A row of isoleucines flanked by lysines is an awkward surface to bind. The isoleucines offer only grease and shape, while each lysine combines an oily stem with a charged tip that needs water or a polar partner. That is the problem posed by the helical face of our target, a bacterial four helix bundle protein.

Target sequence: MQNHNSNFKIDFYKRLIKFSISVIYFCNDIRKDRNLWSVADQLIRSATSIGANIIEAKAASSKLDFLKYFQIALKSANETKYWLIIVKETCPNLLQKADQILKEAEEITKIISSAILTMKGKKKL

Starting design, a minibinder of 83 residues: DDDDVDDLIEEILLALVEVLKEEVGDDDELDEFVEKFRKKGKGGWRKNEEEIEKFIEFLKEFVKKNPINKDVKDFLLDFLDAL

Modelled complex:
């Protein structure tokens, strides 16, 4: 089945928005521990930055700028995974939820990584 | 291309409508606006920038008036401002 993949694009943007929202809700649980307020702040910043940079790529005036925004999104996704691991290792009562969100962050990372590799292949040509 | 960018922004806004339905449930006003927006896009071959701006403003007002978690509301409004 060969569609224009416009449903795939909508599904991916929806997925990024929903991921950001899920992290925001999770950070409310993290903030119940005052010692983890800075971790929650970093987690929200990195998670919401993923989608923001993918959206900024839409306004890119060059293929190099487009690739740059995806690379920043990838960096943000890896940082998000790091903060989720910190929560998982320090809050046993949040382990299951942190692991669930971490698995989604891993899937998002794979999609962004694949897109970057595809763009680099086109640039080598 | 400018046309490709407008199409992408529209796709993002439609994705956001789906997310909003998950956050606040089905909403007749939201559905009616989306239906009207789609009809206008076909009816005149007008500049999509103005219709897209109306869509963004409608969604901002929708987010402001509905009972959404404060941090999620702030995120959605910042997201819409970036478009």
């Amino acid at each position: 089945m060969q569609n224009h993949n416009s449903n795939f694009k909508i599904d991916f943007y929806k997925r990024l928005i929903k991921f950001s929202i899920s992290v925001i809700y999770f950070c409310n649980d993290i903030r119940k521990d005052r010692n983890l307020w800075s971790v929650a702040d970093q987690l929200i910043r990195s998670a919401t930055s993923i989608g923001a940079n993918i959206i900024e790529a839409k306004a890119a005036s060059s293929k190099l700028d487009f690739l740059k925004y995806f690379q920043i999104a990838l960096k943000s996704a890896n940082e998000t995974k790091y903060w989720l691991i910190i929560v998982k290792e320090t809050c046993p009562n949040l382990l299951q939820k942190a692991d669930q969100i971490l698995k989604e962050a891993e899937e998002i990372t794979k999609i962004i990584s694949s897109a970057i590799l595809t763009m680099k292949g086109k640039k080598k040509l | 291309d400018d046309d490709d960018v407008d199409d992408l922004i529209e796709e993002i806004l439609l994705a956001l409508v789906e997310v909003l339905k998950e956050e606040v449930g089905d909403d007749d006003e939201l559905d009616e606006f989306v239906e009207k927006f789609r009809k206008k896009g076909k009816g005149g071959w007008r500049k999509n920038e103005e219709e897209i701006e109306k869509f963004i403003e409608f969604l901002k007002e929708f987010v402001k008036k509905n009972p959404i978690n404060k941090d999620v509301k702030d995120f959605l409004l910042d997201f819409l401002d970036a478009l």

The binder meets this face mainly with its first and fourth helices. Each round makes mutations in the working design, meaning the best one so far, and is compared with it. All structures and binding effects here are computed rather than measured, and they may be mistaken.

Round 1 tries E18Q, and with it the binder is predicted to bind the target just as tightly. The glutamate on helix 1 rests against the target's K14, whereas the similarly sized but neutral glutamine only grazes it. Neither the charge nor that contact seems to count for much here, and the working design keeps E18.

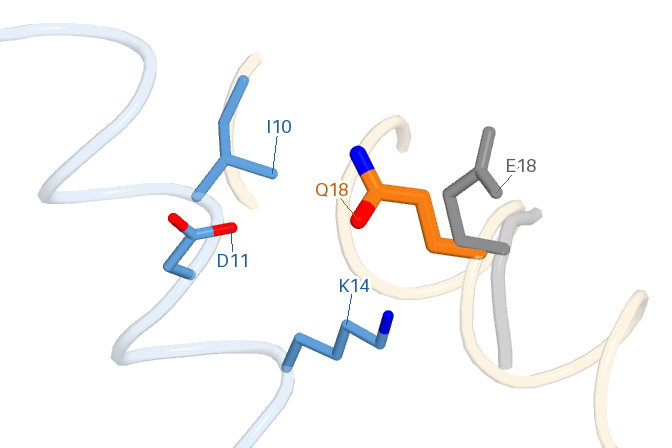
The binder's E18Q beside target residues I10, D11 and K14, with the old side chain in gray, the new one in orange and the target's residues in blue. These views use one predicted model apiece and draw its polar contacts as dashes; the description keeps to bonds found in a majority of the models.

Round 2 pairs I12A with A15I, and the binder is expected to underperform the working design by a wide margin. On helix 1, I12 lies against the target's Y13 and I55, and A15 fits against its I10, Y13 and K14. The mutant has no reliable modelled placement, so there are no new contacts to read. Shrinking one side chain may leave a hollow and enlarging the other may cause crowding, but the effects cannot be separated. Both mutations are dropped.

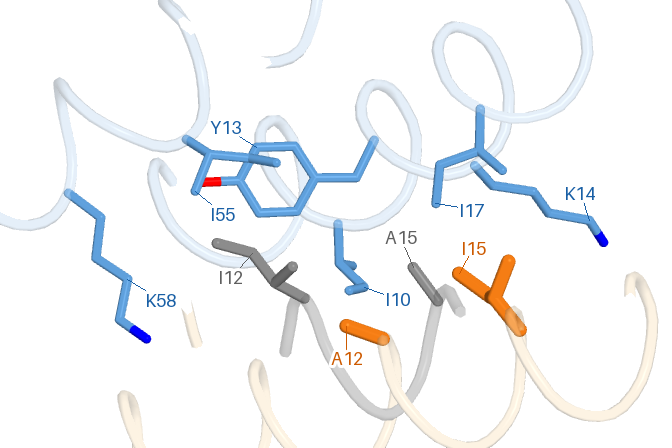
I12A and A15I, with target residues I10, Y13, K14, I17, I55 and K58.

Round 3 brings L8W, and the binder's predicted hold on the target tightens. The leucine, early in helix 1, touches the target's Y13 and K58. Tryptophan gives up Y13, keeps K58 and reaches I55 and A59 on the target. Its broad ring plausibly covers more nonpolar surface, including the lysine's stem. W8 joins the working design.

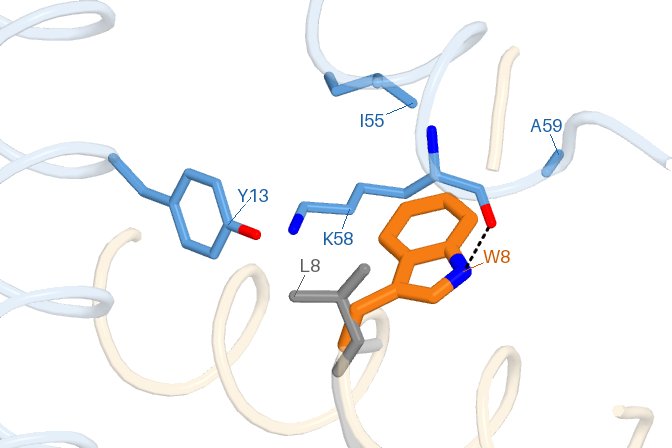
L8W among target residues Y13, I55, K58 and A59.

With L76Q, in round 4, the binder appears in the prediction to bind far less tightly. This helix 4 leucine only brushes the target's I17 and I21, yet with glutamine the complex no longer has a dependable pose. Such light contact hardly explains the loss. The leucine may support the binder's own core, where a polar amide would be costly. L76 stays.

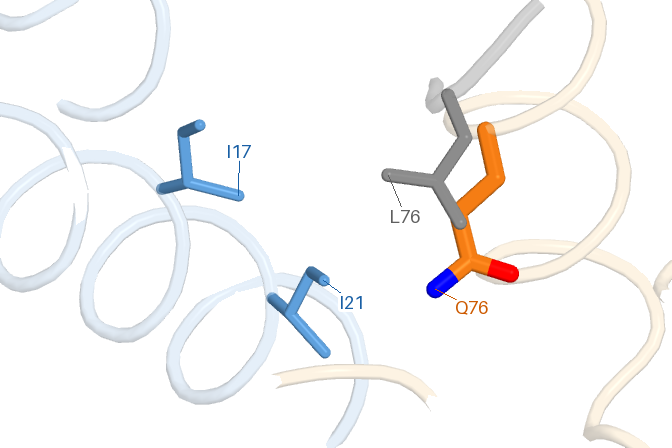
L76Q near the target's I17 and I21.

Round 5 combines A15V and E18F, and the binder is expected to fall short of the working design. Valine keeps the alanine's contacts with the target's I10 and K14 but loses Y13. In the working design, E18 now forms a salt bridge to the target's K14, while sitting near the like charge of its D11. Phenylalanine still touches K14 but cannot pair with its charge.

Neighbors adjust too: the binder's V19 loses the target's K14, and its D71 gains a salt bridge to the target's R31. Either mutation could be responsible for the net loss, and neither is kept.

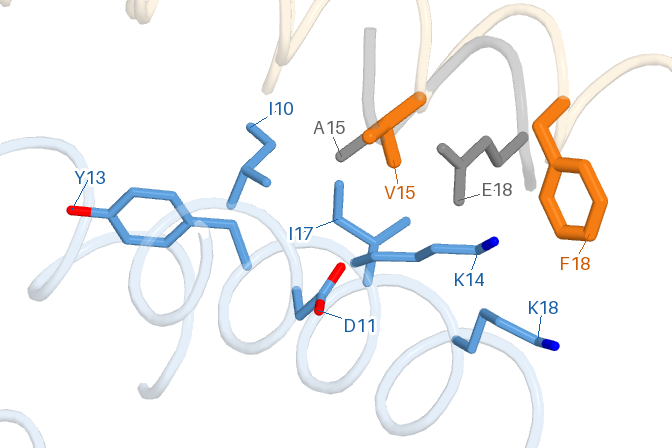
A15V and E18F, with target residues including I10, D11, Y13 and K14.

With F75L, in round 6, the predicted hold loosens sharply. The phenylalanine on helix 4 spreads across the target's S20, I21, I24 and T48. Leucine keeps the rest but loses I21, and over on helix 1 the binder's A15 and V19 slip from the target's Y13 and K14, respectively. Being hydrophobic is apparently not enough here, and the breadth of a ring may help seat the whole binder. F75 stays.

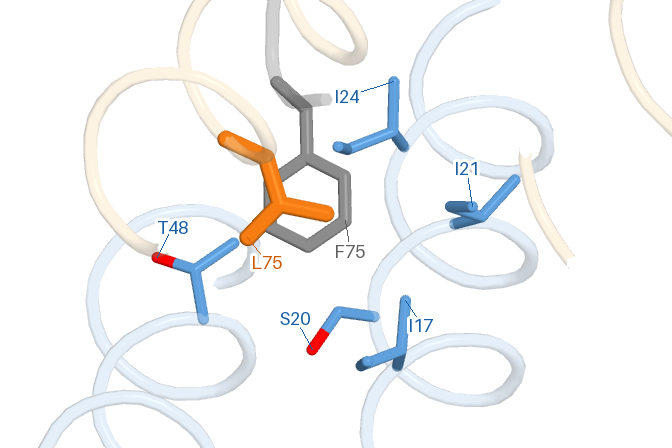
F75L facing target residues S20, I21, I24 and T48.

Round 7 tries L16E, and the modelled binder appears to bind much more weakly. The leucine on helix 1 sits against the target's I17, which glutamate scarcely reaches. An isoleucine offers a carboxylate nothing to replace the water it would shed, so the likely cost is a lost hydrophobic contact plus a poorly placed charge. The mutation is discarded.

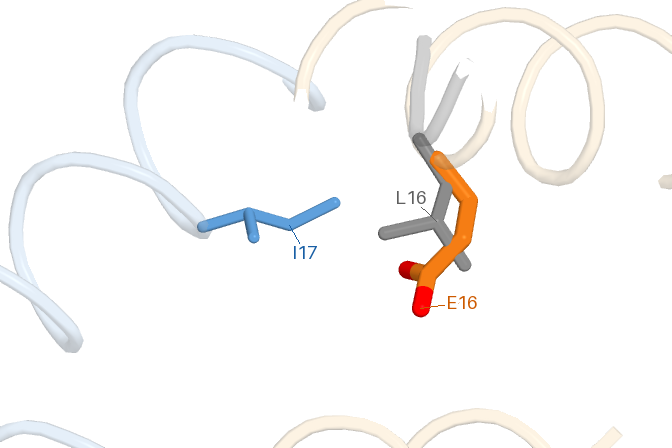
L16E next to the target's I17.

In round 8, A15E and E18H go in together, and the binder is predicted to underperform the working design. Of the alanine's target partners, I10, Y13 and K14, glutamate retains only K14. Histidine gives up the salt bridge to that lysine and finds no lasting contact. The binder shifts, so that its E11 pairs with the target's K14 and its I12 leaves the target's I55.

Both mutations are dropped. Every larger residue tried at binder position 15 has been part of a losing pair, which suggests tight quarters without isolating the cause.

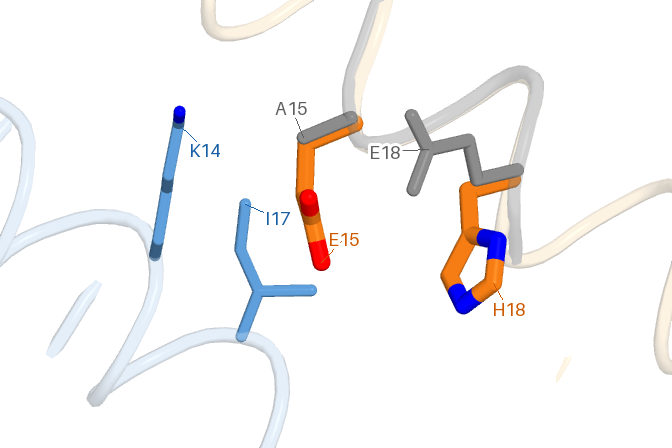
A15E and E18H with the target's K14 and I17, the old binder overlaid on the new pose.

With V19E, in round 9, the computed hold loosens drastically. The valine on helix 1 touches the target's K14 and I17, and the glutamate version cannot be placed on the target with any certainty. A nearby lysine might seem to invite an acid, but this position also faces isoleucine, and partly burying a charge there is probably the trouble. V19 remains.

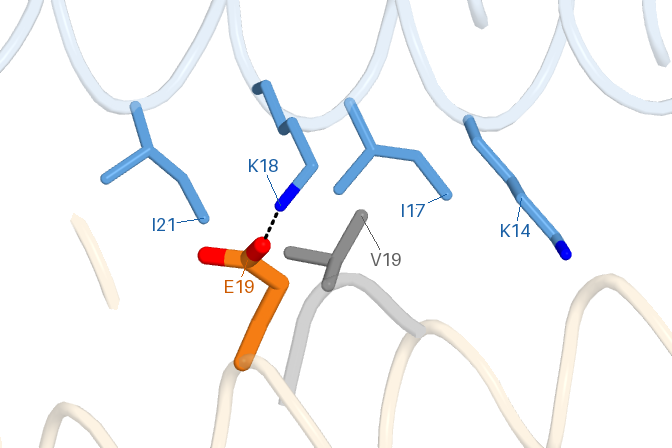
V19E among target residues K14, I17, K18 and I21.

Round 10 makes W8M, and the binder is predicted to bind more tightly. Methionine gives up the tryptophan's contacts with the target's I55 and A59, keeps K58 and recovers Y13. The backbone of the binder's L83 also gains a hydrogen bond to the target's K58.

Since the original leucine had the same partners as methionine, the contacts alone do not explain the order of preference, and neither does size. A flexible, unbranched chain may simply fit best. M8 is carried forward.

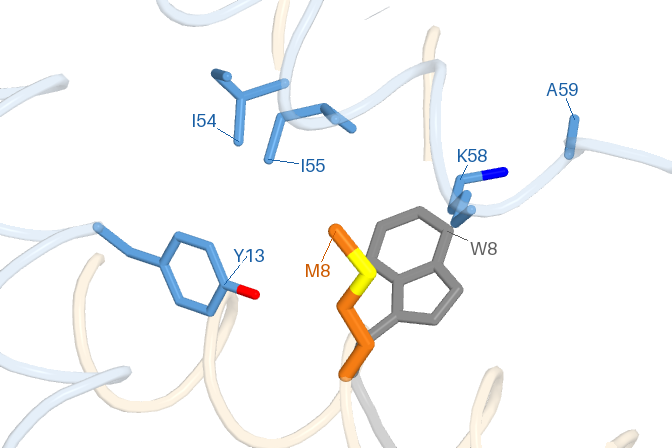
W8M with target residues Y13, I54, I55, K58 and A59.

As long as F75Y is included, in round 11, the binder is expected to track the working design closely. Tyrosine preserves the ring's contacts with the target's S20, I21, I24 and T48, and adds a hydrogen bond to S20. That bond may only repay the cost of taking a hydroxyl out of water. F75 stays, though the contrast with leucine supports a preference for an aromatic ring.

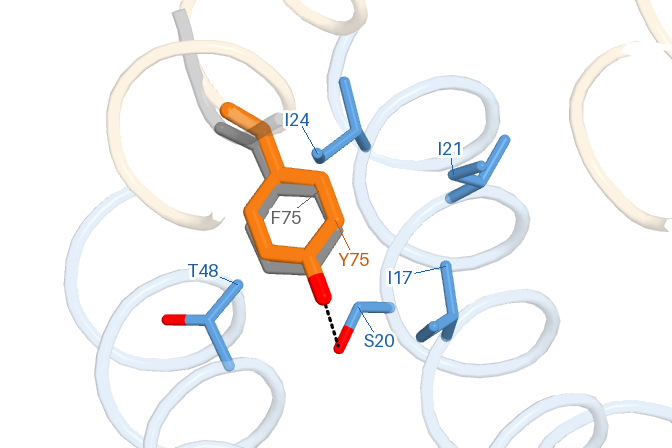
F75Y beside target residues S20, I21, I24 and T48.

Round 12 couples I9S with A82R, and the predicted hold tightens. On helix 1, serine largely withdraws from the target's K58, which the isoleucine touched. At the end of helix 4, the alanine only skims the target's E56 and K58, while arginine lies along its A52 and I55.

The arginine appears to use its long stem as a hydrophobic surface, with no salt bridge involved. That is a plausible source of the gain, but the serine could contribute too. Both enter the working design.

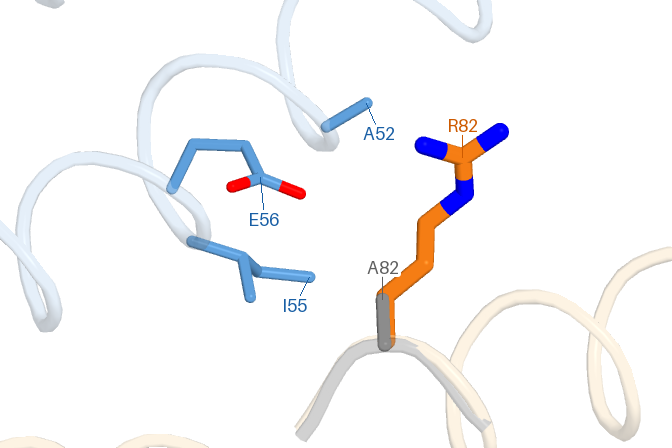
A82R with the target's A52, I55 and E56.

Round 13 returns to F75Y in this updated design, and the binder is predicted to bind just as tightly. Again tyrosine covers the same target patch as phenylalanine and hydrogen bonds to S20 there. The recent mutations have not made the hydroxyl any more useful, so F75 is retained.

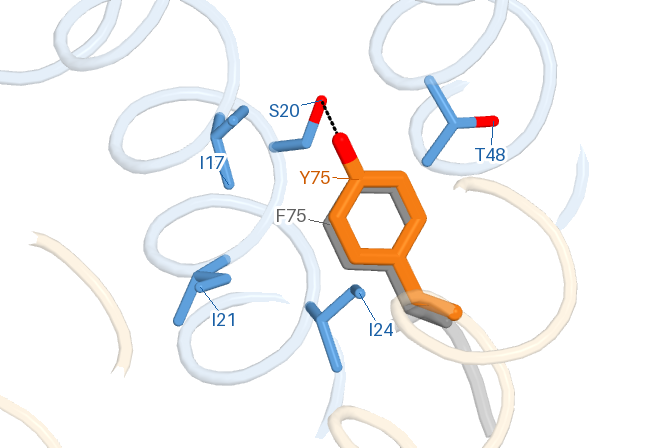
F75Y against target residues including S20, I21 and I24.

With L83E, in round 14, the binder is expected to trail the working design. The leucine at the binder's C-terminus nestles against the target's I55 and K58, and its backbone hydrogen bonds to that lysine. Glutamate keeps the backbone bond but loses the packing, without gaining a salt bridge. Nonpolar contact seems more valuable here than an opposite charge, and L83 stays.

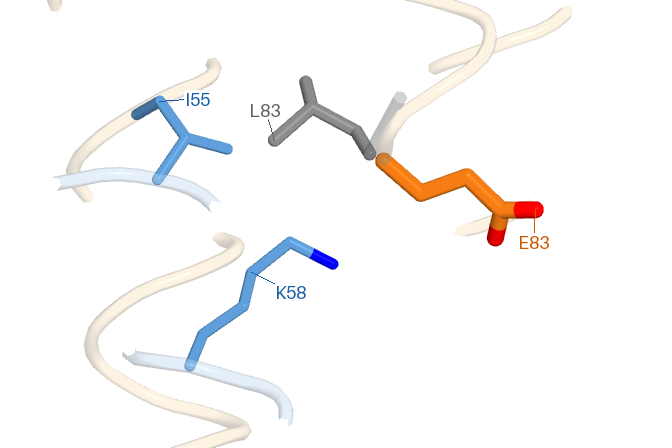
L83E near the target's I55 and K58.

Round 15 joins N69E to F75Y, and the predicted hold is essentially unchanged. In the loop before helix 4, glutamate leans on the target's Y25 just as asparagine does. The binder's new tyrosine again keeps the phenylalanine's contacts and bonds to the target's S20. As F75Y was neutral alone, the loop mutation probably does little. Neither is adopted.

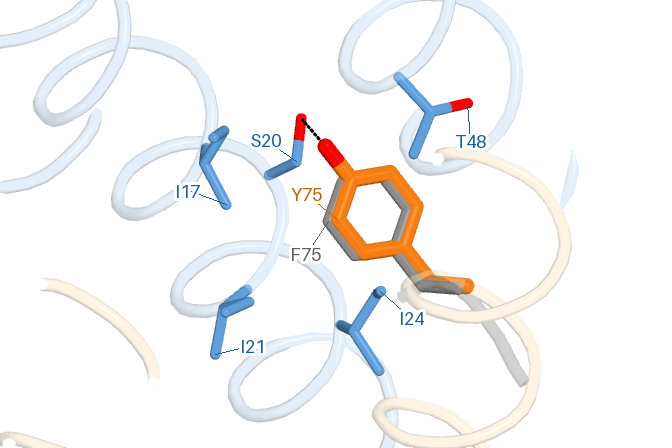
F75Y, one of this round's mutations, with target residues S20, I21, I24 and T48.

Round 16 tries V19A, and the modelled binder appears to bind about as tightly. Alanine keeps the valine's contact with the target's I17 but loses K14, while the binder's E23 settles against the target's Y25. Since trimming the valine costs so little, the loss with V19E more likely came from the added charge or length. The working design keeps V19.

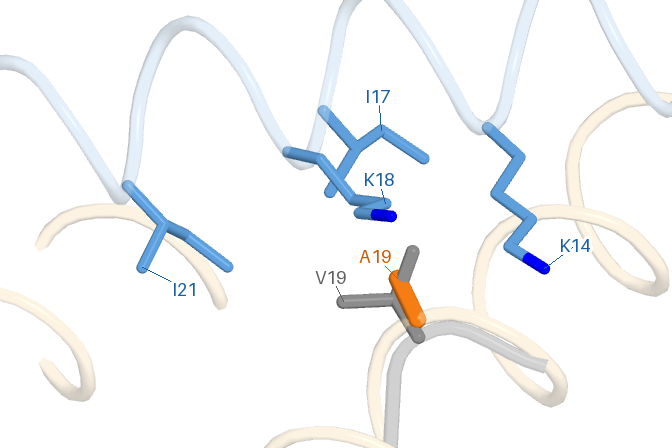
V19A with target residues K14, I17, K18 and I21.

With V5A, in round 17, the binder is expected to keep pace with the working design. The valine near the start of helix 1 touches the target's K58, and alanine is almost out of reach. The binder's M8 and L83 also meet that lysine, which may make this outlying contact dispensable. V5 is left in place.

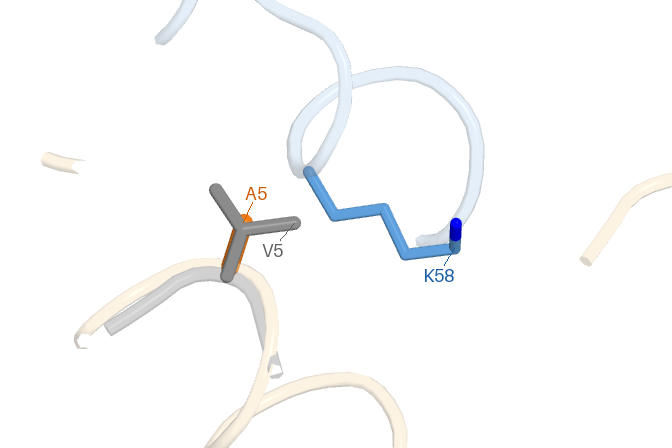
V5A beside the target's K58.

Round 18 makes E22D, and the computed hold stays about the same. The glutamate on helix 1 forms salt bridges with the target's K14 and K18 and also rests against K18. The shorter aspartate loses that packing but keeps the bridges, presumably because lysines are flexible enough to follow it. E22 stays.

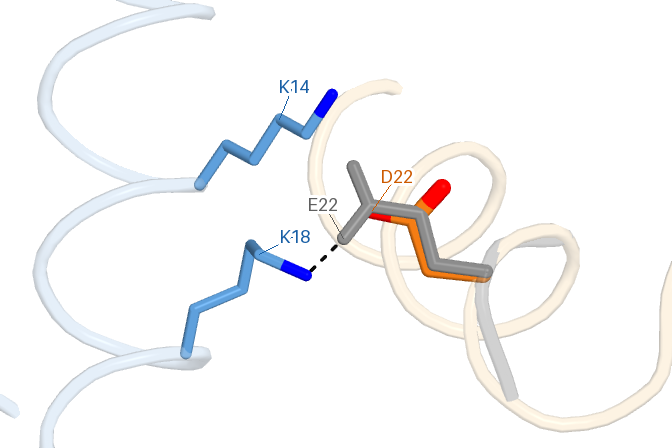
E22D with the target's K14 and K18.

With D1S and N69E, in round 19, the binder is predicted to bind just as tightly. The N-terminal aspartate has only a glancing contact with the target's K63, and serine has no persistent one. At binder position 69, glutamate again takes over the asparagine's contact with the target's Y25. Both positions seem to be tolerant edges of the interface, and neither mutation is kept.

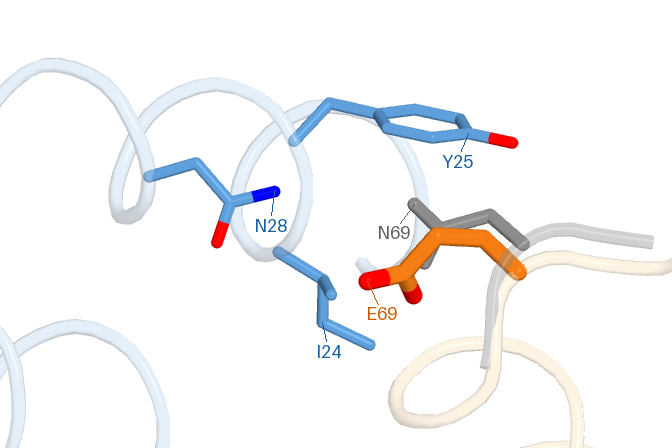
N69E near target residues I24, Y25 and N28.

The best design overall is the one from round 12, which differs from the start by L8M, I9S and A82R. It is predicted to bind far better than the starting design, and its interface is modelled with confidence.

Final design: DDDDVDDMSEEILLALVEVLKEEVGDDDELDEFVEKFRKKGKGGWRKNEEEIEKFIEFLKEFVKKNPINKDVKDFLLDFLDRL

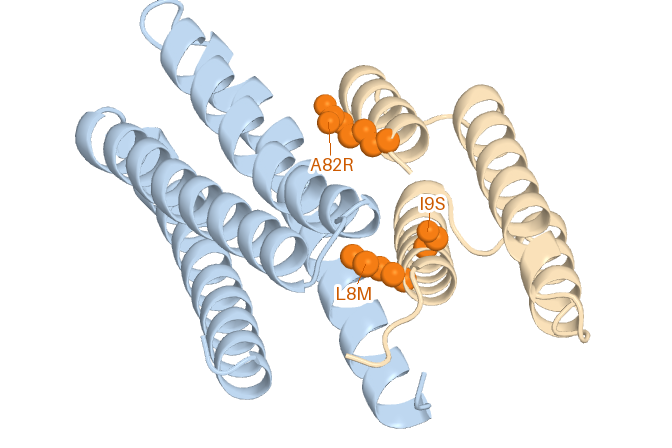
The whole final complex, with the target in pale blue, the binder in pale orange and the side chains that differ from the start as orange spheres.

For this target, the predictions favor a continuous nonpolar surface over its Y13, I17, I21, I24 and I55, supplied by binder residues I12, L16, V72, F75 and F79, although V72 and F79 were never varied. Binder position 75 does best with an aromatic ring, either phenylalanine or tyrosine, and position 19 accepts valine or alanine. Keeping I12 large and A15 small is the safer choice, on evidence from paired mutations only.

Around the target's I55 and K58, the predictions favor side chains with long nonpolar surfaces: methionine at binder position 8, leucine at 83, and arginine at 82 in company with serine at 9. Either acid at binder position 22 can pair with the target's K14 and K18, and positions 1, 5 and 69 tolerate the changes tried.

The things to avoid, by these predictions, are an acid at binder position 16, 19 or 83, a polar replacement for the binder's L76, and the loss of the ring at 75. A target lysine nearby is not reason enough to add a negative charge, because its stem is often part of the greasy surface the binder needs to cover.